Substitutions in an antibody Fv against a putative quinol monooxygenase

The target, a putative quinol monooxygenase from Phaeobacter (possibly just one domain of it), is: MQEAIIVTIKPIRETREAIISMLKEMIRKTQDFPGCLTARFLDSQDRKELVIFQVWDSSEALEAYLTWRAERGDFMQINDYIEEEQVFRTYSVLV

The starting Fv is: VH: EVQLQESGPGLVKPGGSLSLSCAASGFTFSSYQMSWVRQTPERGLEWVAYISKGGHTFYAPSTVKGRFTVSRDNAKNTLYLQMNSLTSEDTAVYYCAATTESLFGGFAYWGQGTLVTVSS VL: DIQMTQSPASLSASVGDRVTITCRASENIYFGLAWYQQKPGKSPKLLVYNSKRLHEGVPSRFSGSGSGTDFSLTISSLQPEDFATYYCQHTFSSPRTFGSGTKLEIK

Folding the sequences together gives this model.
């Protein structure tokens, strides 16, 4: 079953461009990770929220990616650029 | 040797304020995200607040937001918790804790705990 | 919020026994789970993080397993110093909630 993950981020206004640049680079690499079907980086219309949206061909593929990301330790660097802790939610893909 | 030590116990009346501090040694404090966690027999362990390496703060929902303020002084290796408008629900043992650097990591180091009592 | 259901609430065992404590998450938390040991009057001590990784200095008789929603902590041969309360905590997303604990008592 395909699985999606949504990460919601509320960037600090003054350093918003820094976190956007940082996350763009990470997400380009994610698009090439085995089992990644889609990886998108989205901005809200009011520019107060950033969204990472990814679809994986299985829950196991998403878990392998998250394991690899955790071992690198690079994602946690964003914590100095956000107003609130990021929110992770996962979904089964129905269509 | 890693050590985290909270300020001594506090007794305060309802509506009052209390400041806690946590002194750190034995590790590079400025490289760790830090948390406050509290514990009661009735409610168990409860995460209170989290502060990033650069001092950006996150709070547990509802019961502490707007009343508690976390800060850190990396030059002094010290974490702080300012608690205002205290109620009896805030009576607990308060721990400072350091988070592992792994994504989804746990709390690697804990202080000894300090009792905060809110009582008339 | 993600709820953590920990069982059993208490458990009696003898030195040398193999003990397993379980924790269930209300939704998929992948490997975002930690285990802590707490003795009376002491702070919690991290045993396992990321579901299966032993924290530095933790004896090898402790092991974590599971992924997704179902997790366990196993002590392969119980020692006298292992009688304590054990907590799980999900670390996947905010808020990072704790289980209610399992008190492990000497039989």
């Amino acid at each position: 079953m395909q699985e999606a993950i949504i990460v919601t981020i509320k960037p600090i206004r003054e350093t918003r461009e820094a976190i956007i640049s940082m996350l763009k680079e990470m997400i380009r690499k994610t698009q090439d990770f085995p089992g990644c079907l889609t990886a998108r980086f989205l901005d809200s219309q009011d520019r107060k929220e950033l969204v990472i949206f990814q679809v994986w061909d299985s829950s196991e593929a998403l878990e392998a990616y998250l394991t690899w990301r955790a071992e690198r330790g690079d994602f946690m660097q964003i914590n100095d650029y956000i107003e609130e802790e990021q929110v992770f939610r996962t979904y089964s893909v129905l269509v | 040797e890693v050590q985290l030590q909270e300020s001594g116990p506090g007794l305060v009346k309802p509506g009052g304020s209390l400041s806690l501090s946590c002194a750190a040694s034995g590790f590079t404090f400025s490289s760790y995200q830090m948390s406050w966690v509290r514990q009661t027999p009735e409610r168990g362990l409860e995460w209170v607040a989290y502060i990033s390496k650069g001092g950006h703060t996150f709070y547990a929902p509802s019961t502490v937001k707007g009343r508690f303020t976390v800060s850190r002084d990396n030059a002094k290796n010290t974490l702080y918790l300012q608690m205002n408008s205290l109620t009896s629900e805030d009576t607990a043992v308060y721990y400072c804790a350091a988070t592992t650097e792994s994504l989804f990591g746990g709390f690697a180091y804990w202080g000894q705990g300090t009792l905060v009592t809110v009582s008339s | 919020d993600i709820q953590m259901t920990q069982s059993p609430a208490s458990l009696s065992a003898s030195v040398g026994d193999r003990v397993t404590i379980t924790c269930r998450a209300s939704e998929n938390i992948y490997f975002g789970l930690a285990w802590y040991q707490q003795k009376p009057g002491k702070s919690p001590k991290l045993l396992v993080y990321n579901s299966k990784r032993l924290h530095e200095g933790v004896p090898s008789r402790f092991s974590g397993s599971g992924s997704g929603t179902d997790f366990s902590l196993t002590i392969s041969s119980l020692q006298p110093e292992d009688f304590a309360t054990y907590y799980c905590q999900h670390t996947f997303s905010s808020p990072r909630t704790f289980g209610s604990g399992t008190k492990l008592e000497i039989k």

The site runs along a helical stretch from E63 to N79, through a mostly acidic loop from D80 to E85, and onto a strand carrying F88 and T90. Binder residues are marked HC (heavy chain) or LC (light chain), unmarked residues are the target's, and numbering is sequential along each chain. All structures and binding effects here come from computation rather than experiment.

1. The first variant combines HC Y50T and HC G54L in CDR-H2 with LC S93R in CDR-L3. HC Y50 hydrogen-bonds to N79, the HC G54 backbone to D80, and LC S93 to the backbone of F88, which it also lies against. Predicted binding hardly moves. The threonine lets go of N79, the leucine adds packing on D80, and the arginine keeps the F88 bond but approaches the like-charged R89. Gains and losses may cancel, and the starting design stays.

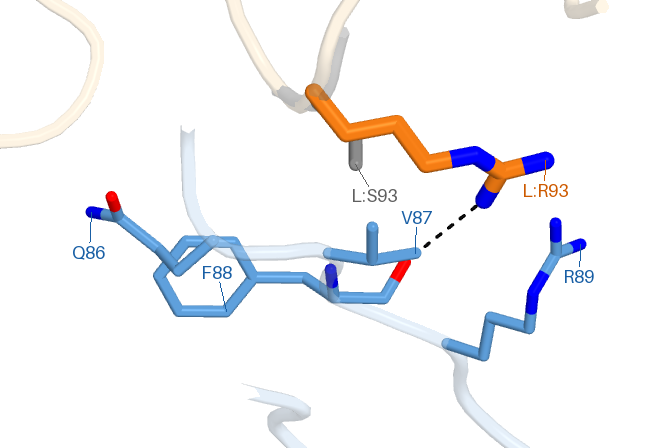
LC S93R beside F88 and R89, with the old side chain in gray, the new one in orange and target residues in blue. Each close-up shows one of several predicted models, with close polar atoms joined by dashes; only those that persist from model to model count as bonds in the text.

2. Next come HC Q33Y, HC L103T and LC R53T. HC Q33 hydrogen-bonds to N79, HC L103 in CDR-H3 rests on R69, A70 and M76, and LC R53 forms a salt bridge with E71. The combination is predicted to weaken binding. The tyrosine bonds to the M76 backbone instead, HC T103 only grazes M76, and the salt bridge disappears. Losing several contacts along the helical stretch could explain this, though no one substitution can be blamed.

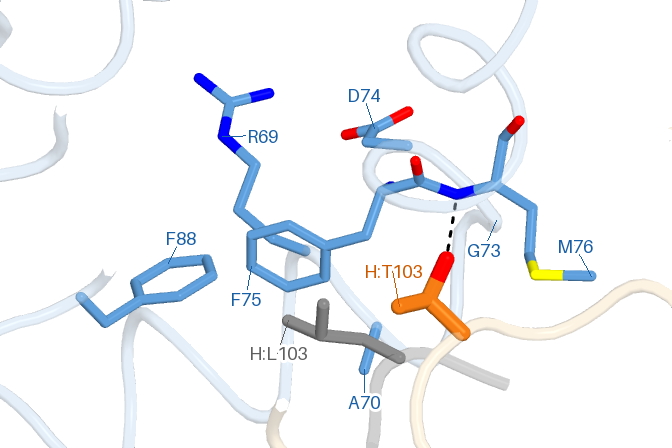
HC L103T near R69, A70 and M76.

3. HC H56R and HC F58R replace two rings that lie along the acidic loop. The histidine touches I12 and bonds to the backbones of I82 and E83, while the phenylalanine covers I82 through E85. Binding is predicted to stay about level. HC R56 keeps the I82 bond, HC R58 only skims the loop, and neither forms a salt bridge. Positive charge alone seems insufficient here.

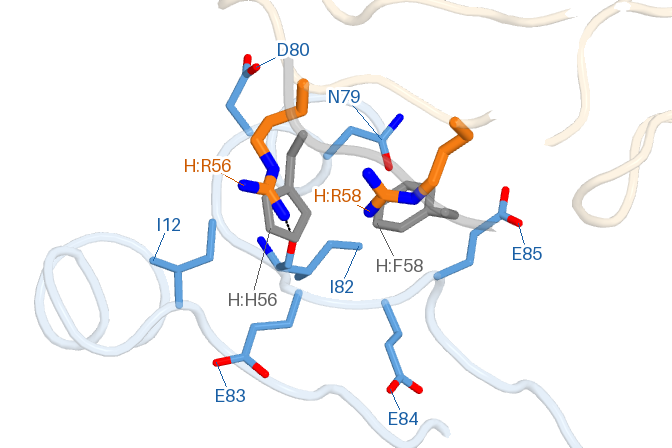
HC H56R and HC F58R along I82, E83, E84 and E85.

4. This variant has HC K53N, LC S93R and LC S94R. HC K53 scarcely reaches D80, LC S93 bonds to the F88 backbone, and LC S94 sits against E85. The model predicts weaker binding. LC R94 does form a salt bridge with E85, but LC R93 is again near R89 and now lacks the F88 bond. Since LC S93R is tolerated in variant 1, the cost may lie in the combination.

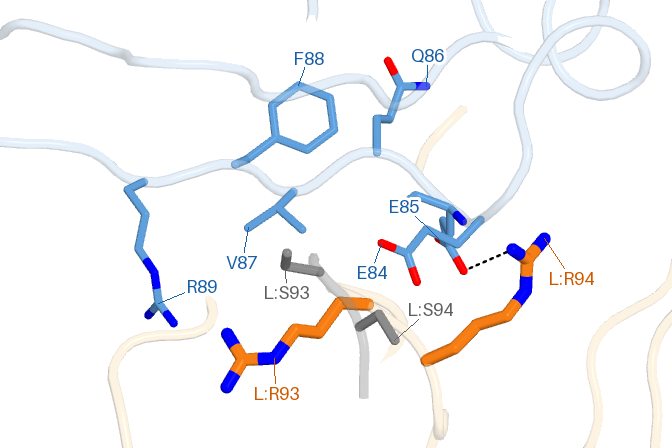
LC S93R and LC S94R facing E85, F88 and R89.

5. HC G54E and LC S94A alter the glycine that bonds to D80 and the serine against E85. There is no appreciable change in predicted binding. Both new residues make only glancing contact, which suggests that neither original interaction is essential.

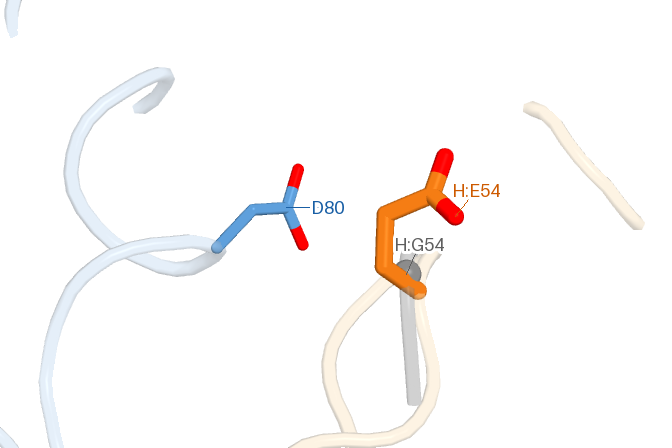
HC G54E next to D80.

6. Here the substitutions are HC Q33M, HC F104L and LC F31W. The original residues contact, respectively, N79, F88, and the helix at L66, T67 and A70. Computed binding comes out much the same. The methionine packs against M76 and N79, the leucine still meets F88, and the tryptophan spans L66 and F88. These surfaces apparently accept more than one nonpolar shape.

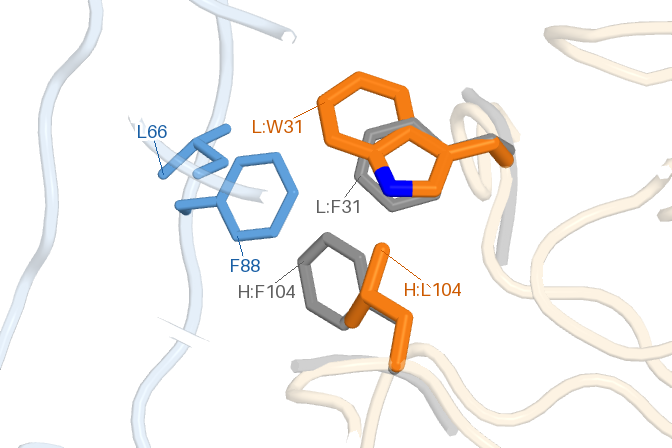
LC F31W and HC F104L near L66 and F88, with the old binder overlaid on the new pose.

7. HC S52N is paired with HC L103Q. The serine packs against N79 and hydrogen-bonds to D80, and the leucine covers R69, A70 and M76. Together they are predicted to weaken binding. The model cannot place this Fv reliably, so no contacts explain the result, although asparagine might fit the serine's space poorly.

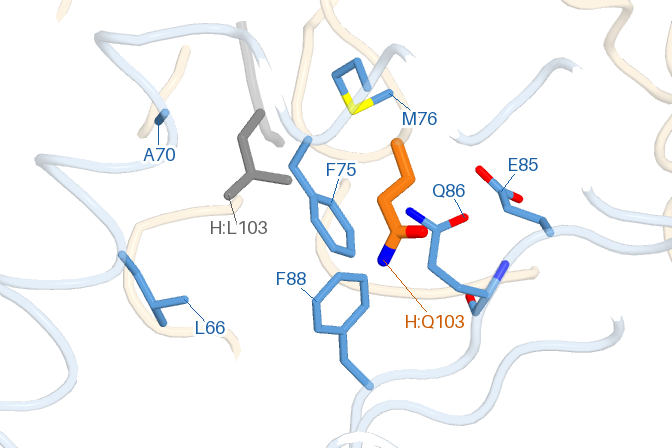
HC L103Q near A70, F75 and M76, with the variant overlaid on the earlier pose.

8. HC S52G and LC S93L remove two hydroxyls, from the serines bonded to D80 and the F88 backbone. Predicted binding weakens, and the docking is again uncertain. LC S93 is replaced without an overall penalty in variant 1, so the lost D80 bond is the likelier suspect.

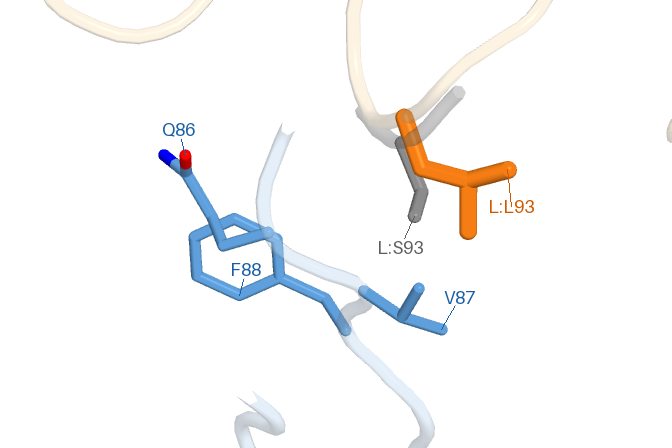
LC S93L beside Q86, V87 and F88.

9. HC S52D and LC S94F change the serines facing D80 and E85. This pair is predicted to weaken binding sharply. With no dependable pose, any reason is tentative, but an aspartate beside D80 would replace a hydrogen bond with repulsion, and phenylalanine may crowd E85.

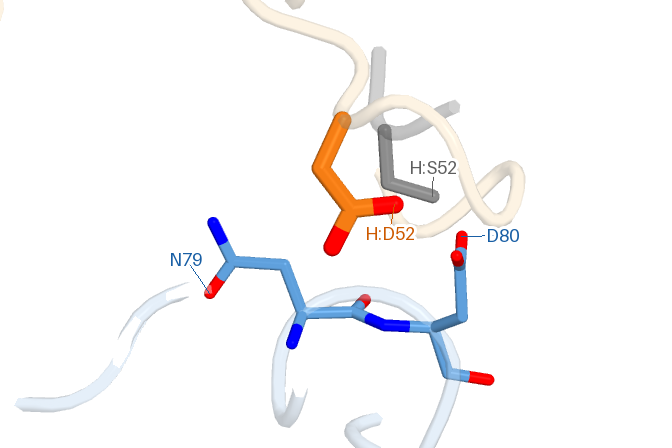
HC S52D near N79 and D80, with the variant overlaid on the earlier pose.

10. HC Q33W and HC G54A act on the residues hydrogen-bonded to N79 and D80. The prediction is essentially unchanged. Both bonds go, as does the LC R53 salt bridge to E71, while the tryptophan packs against N79. Its broad ring may compensate. The starting design is still the best design so far.

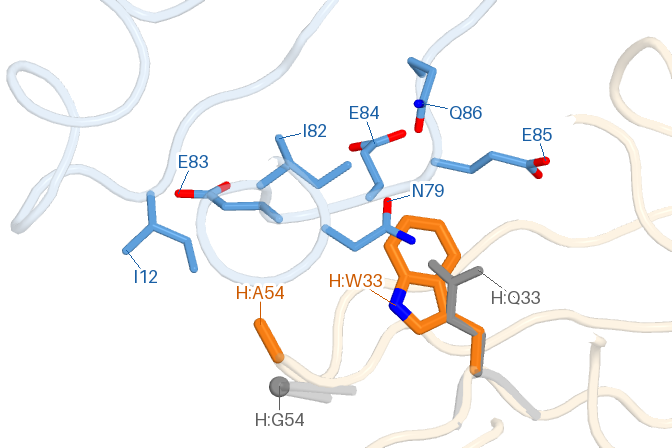
HC Q33W and HC G54A with N79 and the I82–E85 loop, the old binder overlaid on the new pose.

11. HC H56K accompanies HC L103T. The histidine lies on I12, I82 and E83, and the leucine on R69, A70 and M76. The pair is predicted to strengthen binding and becomes the best design so far. The lysine forms a salt bridge with E83, which arginine does not in variant 3. The threonine has no lasting contact, and HC F104 shifts from F88 to A70 and F75. That shift also occurs in the weaker variant 2, so the lysine is the more plausible contributor, though it is not isolated.

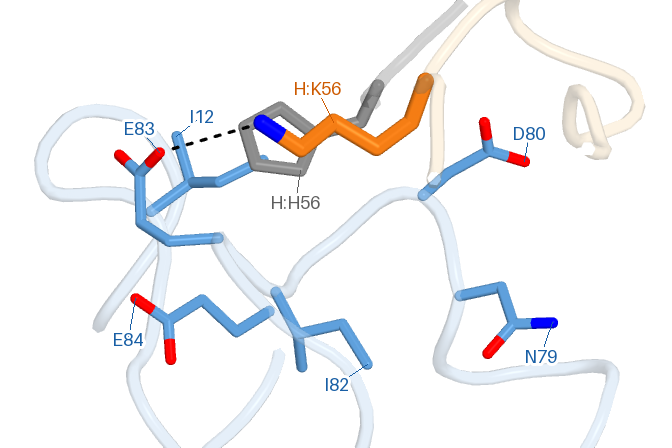
HC H56K beside I82, E83 and E84.

12. On that background, HC T103D and HC F104W change the disengaged threonine and the ring lying on A70 and F75. They are predicted to strengthen binding greatly, and both carry forward. The aspartate nestles against A70, G73, F75 and M76, makes a backbone-to-backbone bond with A70, and hydrogen-bonds to the backbones of D74, F75 and M76. This resembles helix capping, in which a carboxylate accepts bonds from exposed backbone NH groups, and may explain why an acid suits this spot. The larger tryptophan reaches both F75 and F88. The two contributions cannot be separated.

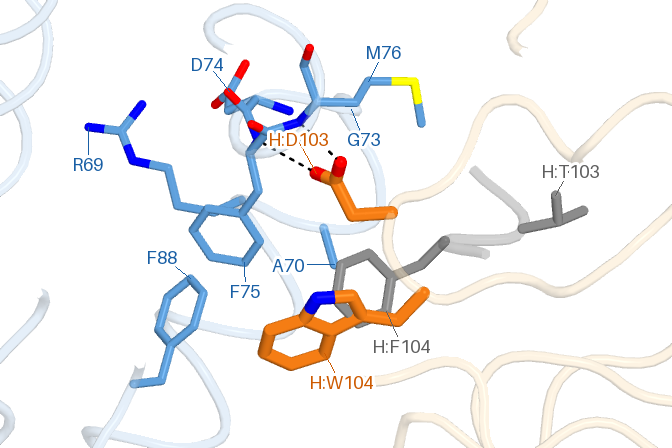
HC T103D and HC F104W with A70, G73–M76 and F88, the old binder overlaid on the new pose.

13. The next set is HC G54K, LC Y30L and LC S94T. At this point the glycine backbone bonds to D80, the tyrosine packs against and bonds to T90, and the serine bonds to E85. The three are predicted to strengthen binding and join the best design so far. The lysine lies against D80, the leucine keeps the T90 packing while LC N28 picks up a bond there, and the threonine preserves the E85 bonds. Extra positive charge near the acidic loop may help, but the contacts single out no cause.

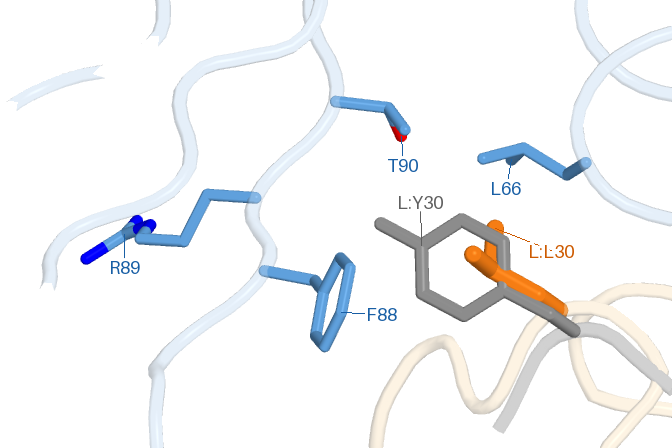
LC Y30L near L66, F88 and T90.

14. HC S52T, HC S102G and HC D103S follow. HC S52 bonds to D80, HC S102 lightly brushes A70, E71 and M76, and HC D103 holds the D74–M76 backbone. The result is a steep predicted weakening of binding, so none is kept. HC T52 retains the D80 bond and the glycine remains marginal, but HC S103 loses all the aspartate's hydrogen bonds. That loss is the most likely cause.

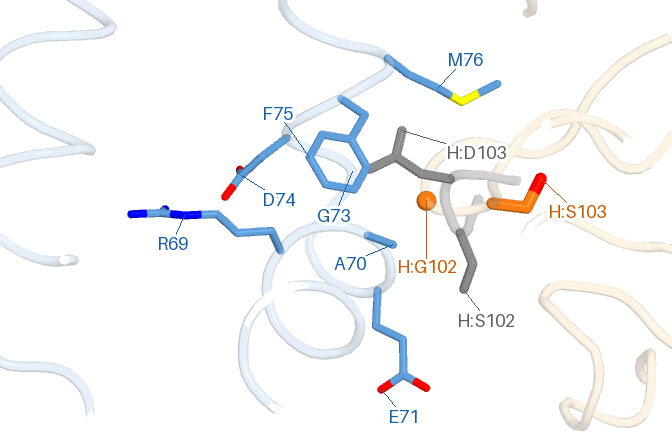
HC D103S and HC S102G beside A70, E71 and G73–M76.

15. HC K56E, LC L30I and LC S93D replace a lysine that contacts N79 and E83, a leucine on T90, and a serine just reaching E85. This variant is predicted to weaken binding substantially. Its position on the target is unresolved, but two new acids facing an acidic loop would be expected to repel it.

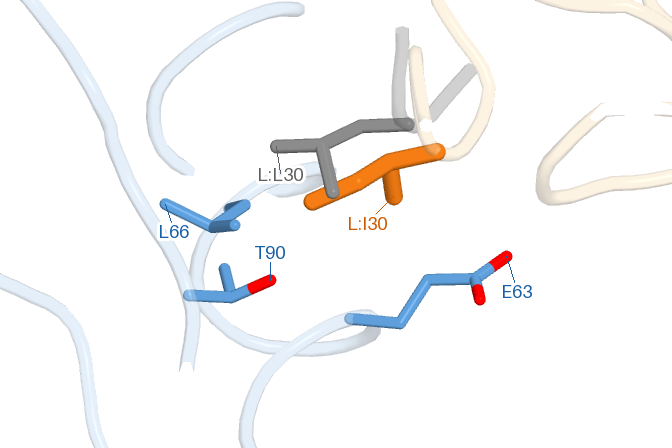
LC L30I near E63, L66 and T90, with the variant overlaid on the earlier pose.

The best design overall is variant 13, which carries HC G54K, HC H56K, HC L103D, HC F104W, LC Y30L and LC S94T. Its interface is modelled with confidence, and it is predicted to bind far more strongly than the start.

Its sequence is: VH: EVQLQESGPGLVKPGGSLSLSCAASGFTFSSYQMSWVRQTPERGLEWVAYISKKGKTFYAPSTVKGRFTVSRDNAKNTLYLQMNSLTSEDTAVYYCAATTESDWGGFAYWGQGTLVTVSS VL: DIQMTQSPASLSASVGDRVTITCRASENILFGLAWYQQKPGKSPKLLVYNSKRLHEGVPSRFSGSGSGTDFSLTISSLQPEDFATYYCQHTFSTPRTFGSGTKLEIK

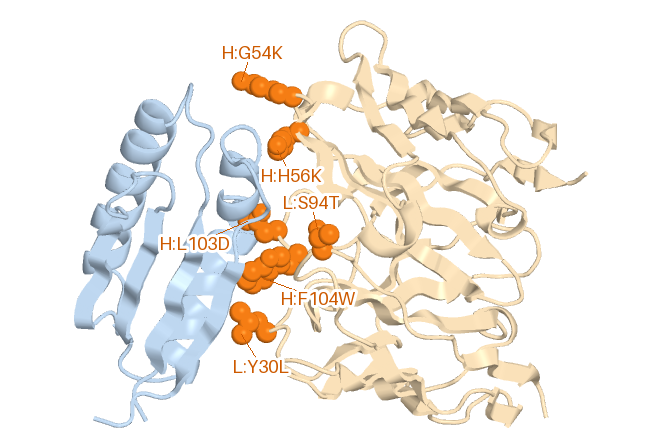
The final complex, with the target in pale blue, the binder in pale orange and side chains that differ from the start as orange spheres.

For this target, the predictions favor an aspartate at HC 103 to engage the D74–M76 backbone, next to a large aromatic at HC 104 that spans F75 and F88. Along the acidic loop they favor serine at HC 52 for D80, lysines at HC 54 and HC 56, and a small hydroxyl side chain at LC 94 for E85. The best design also keeps HC F58 on that loop, LC F31 on the helix, LC F92 on F88, and salt bridges from LC R53 to E71 and LC R96 to E85. HC 33 appears tolerant.

Since every variant changes several residues, the cautions are inferences too. The predictions argue against acids at HC 52, HC 56 or LC 93, against removing the HC 52 hydroxyl or the HC 103 carboxylate, against bulk at LC 94, and against adding arginines merely because the surface is acidic.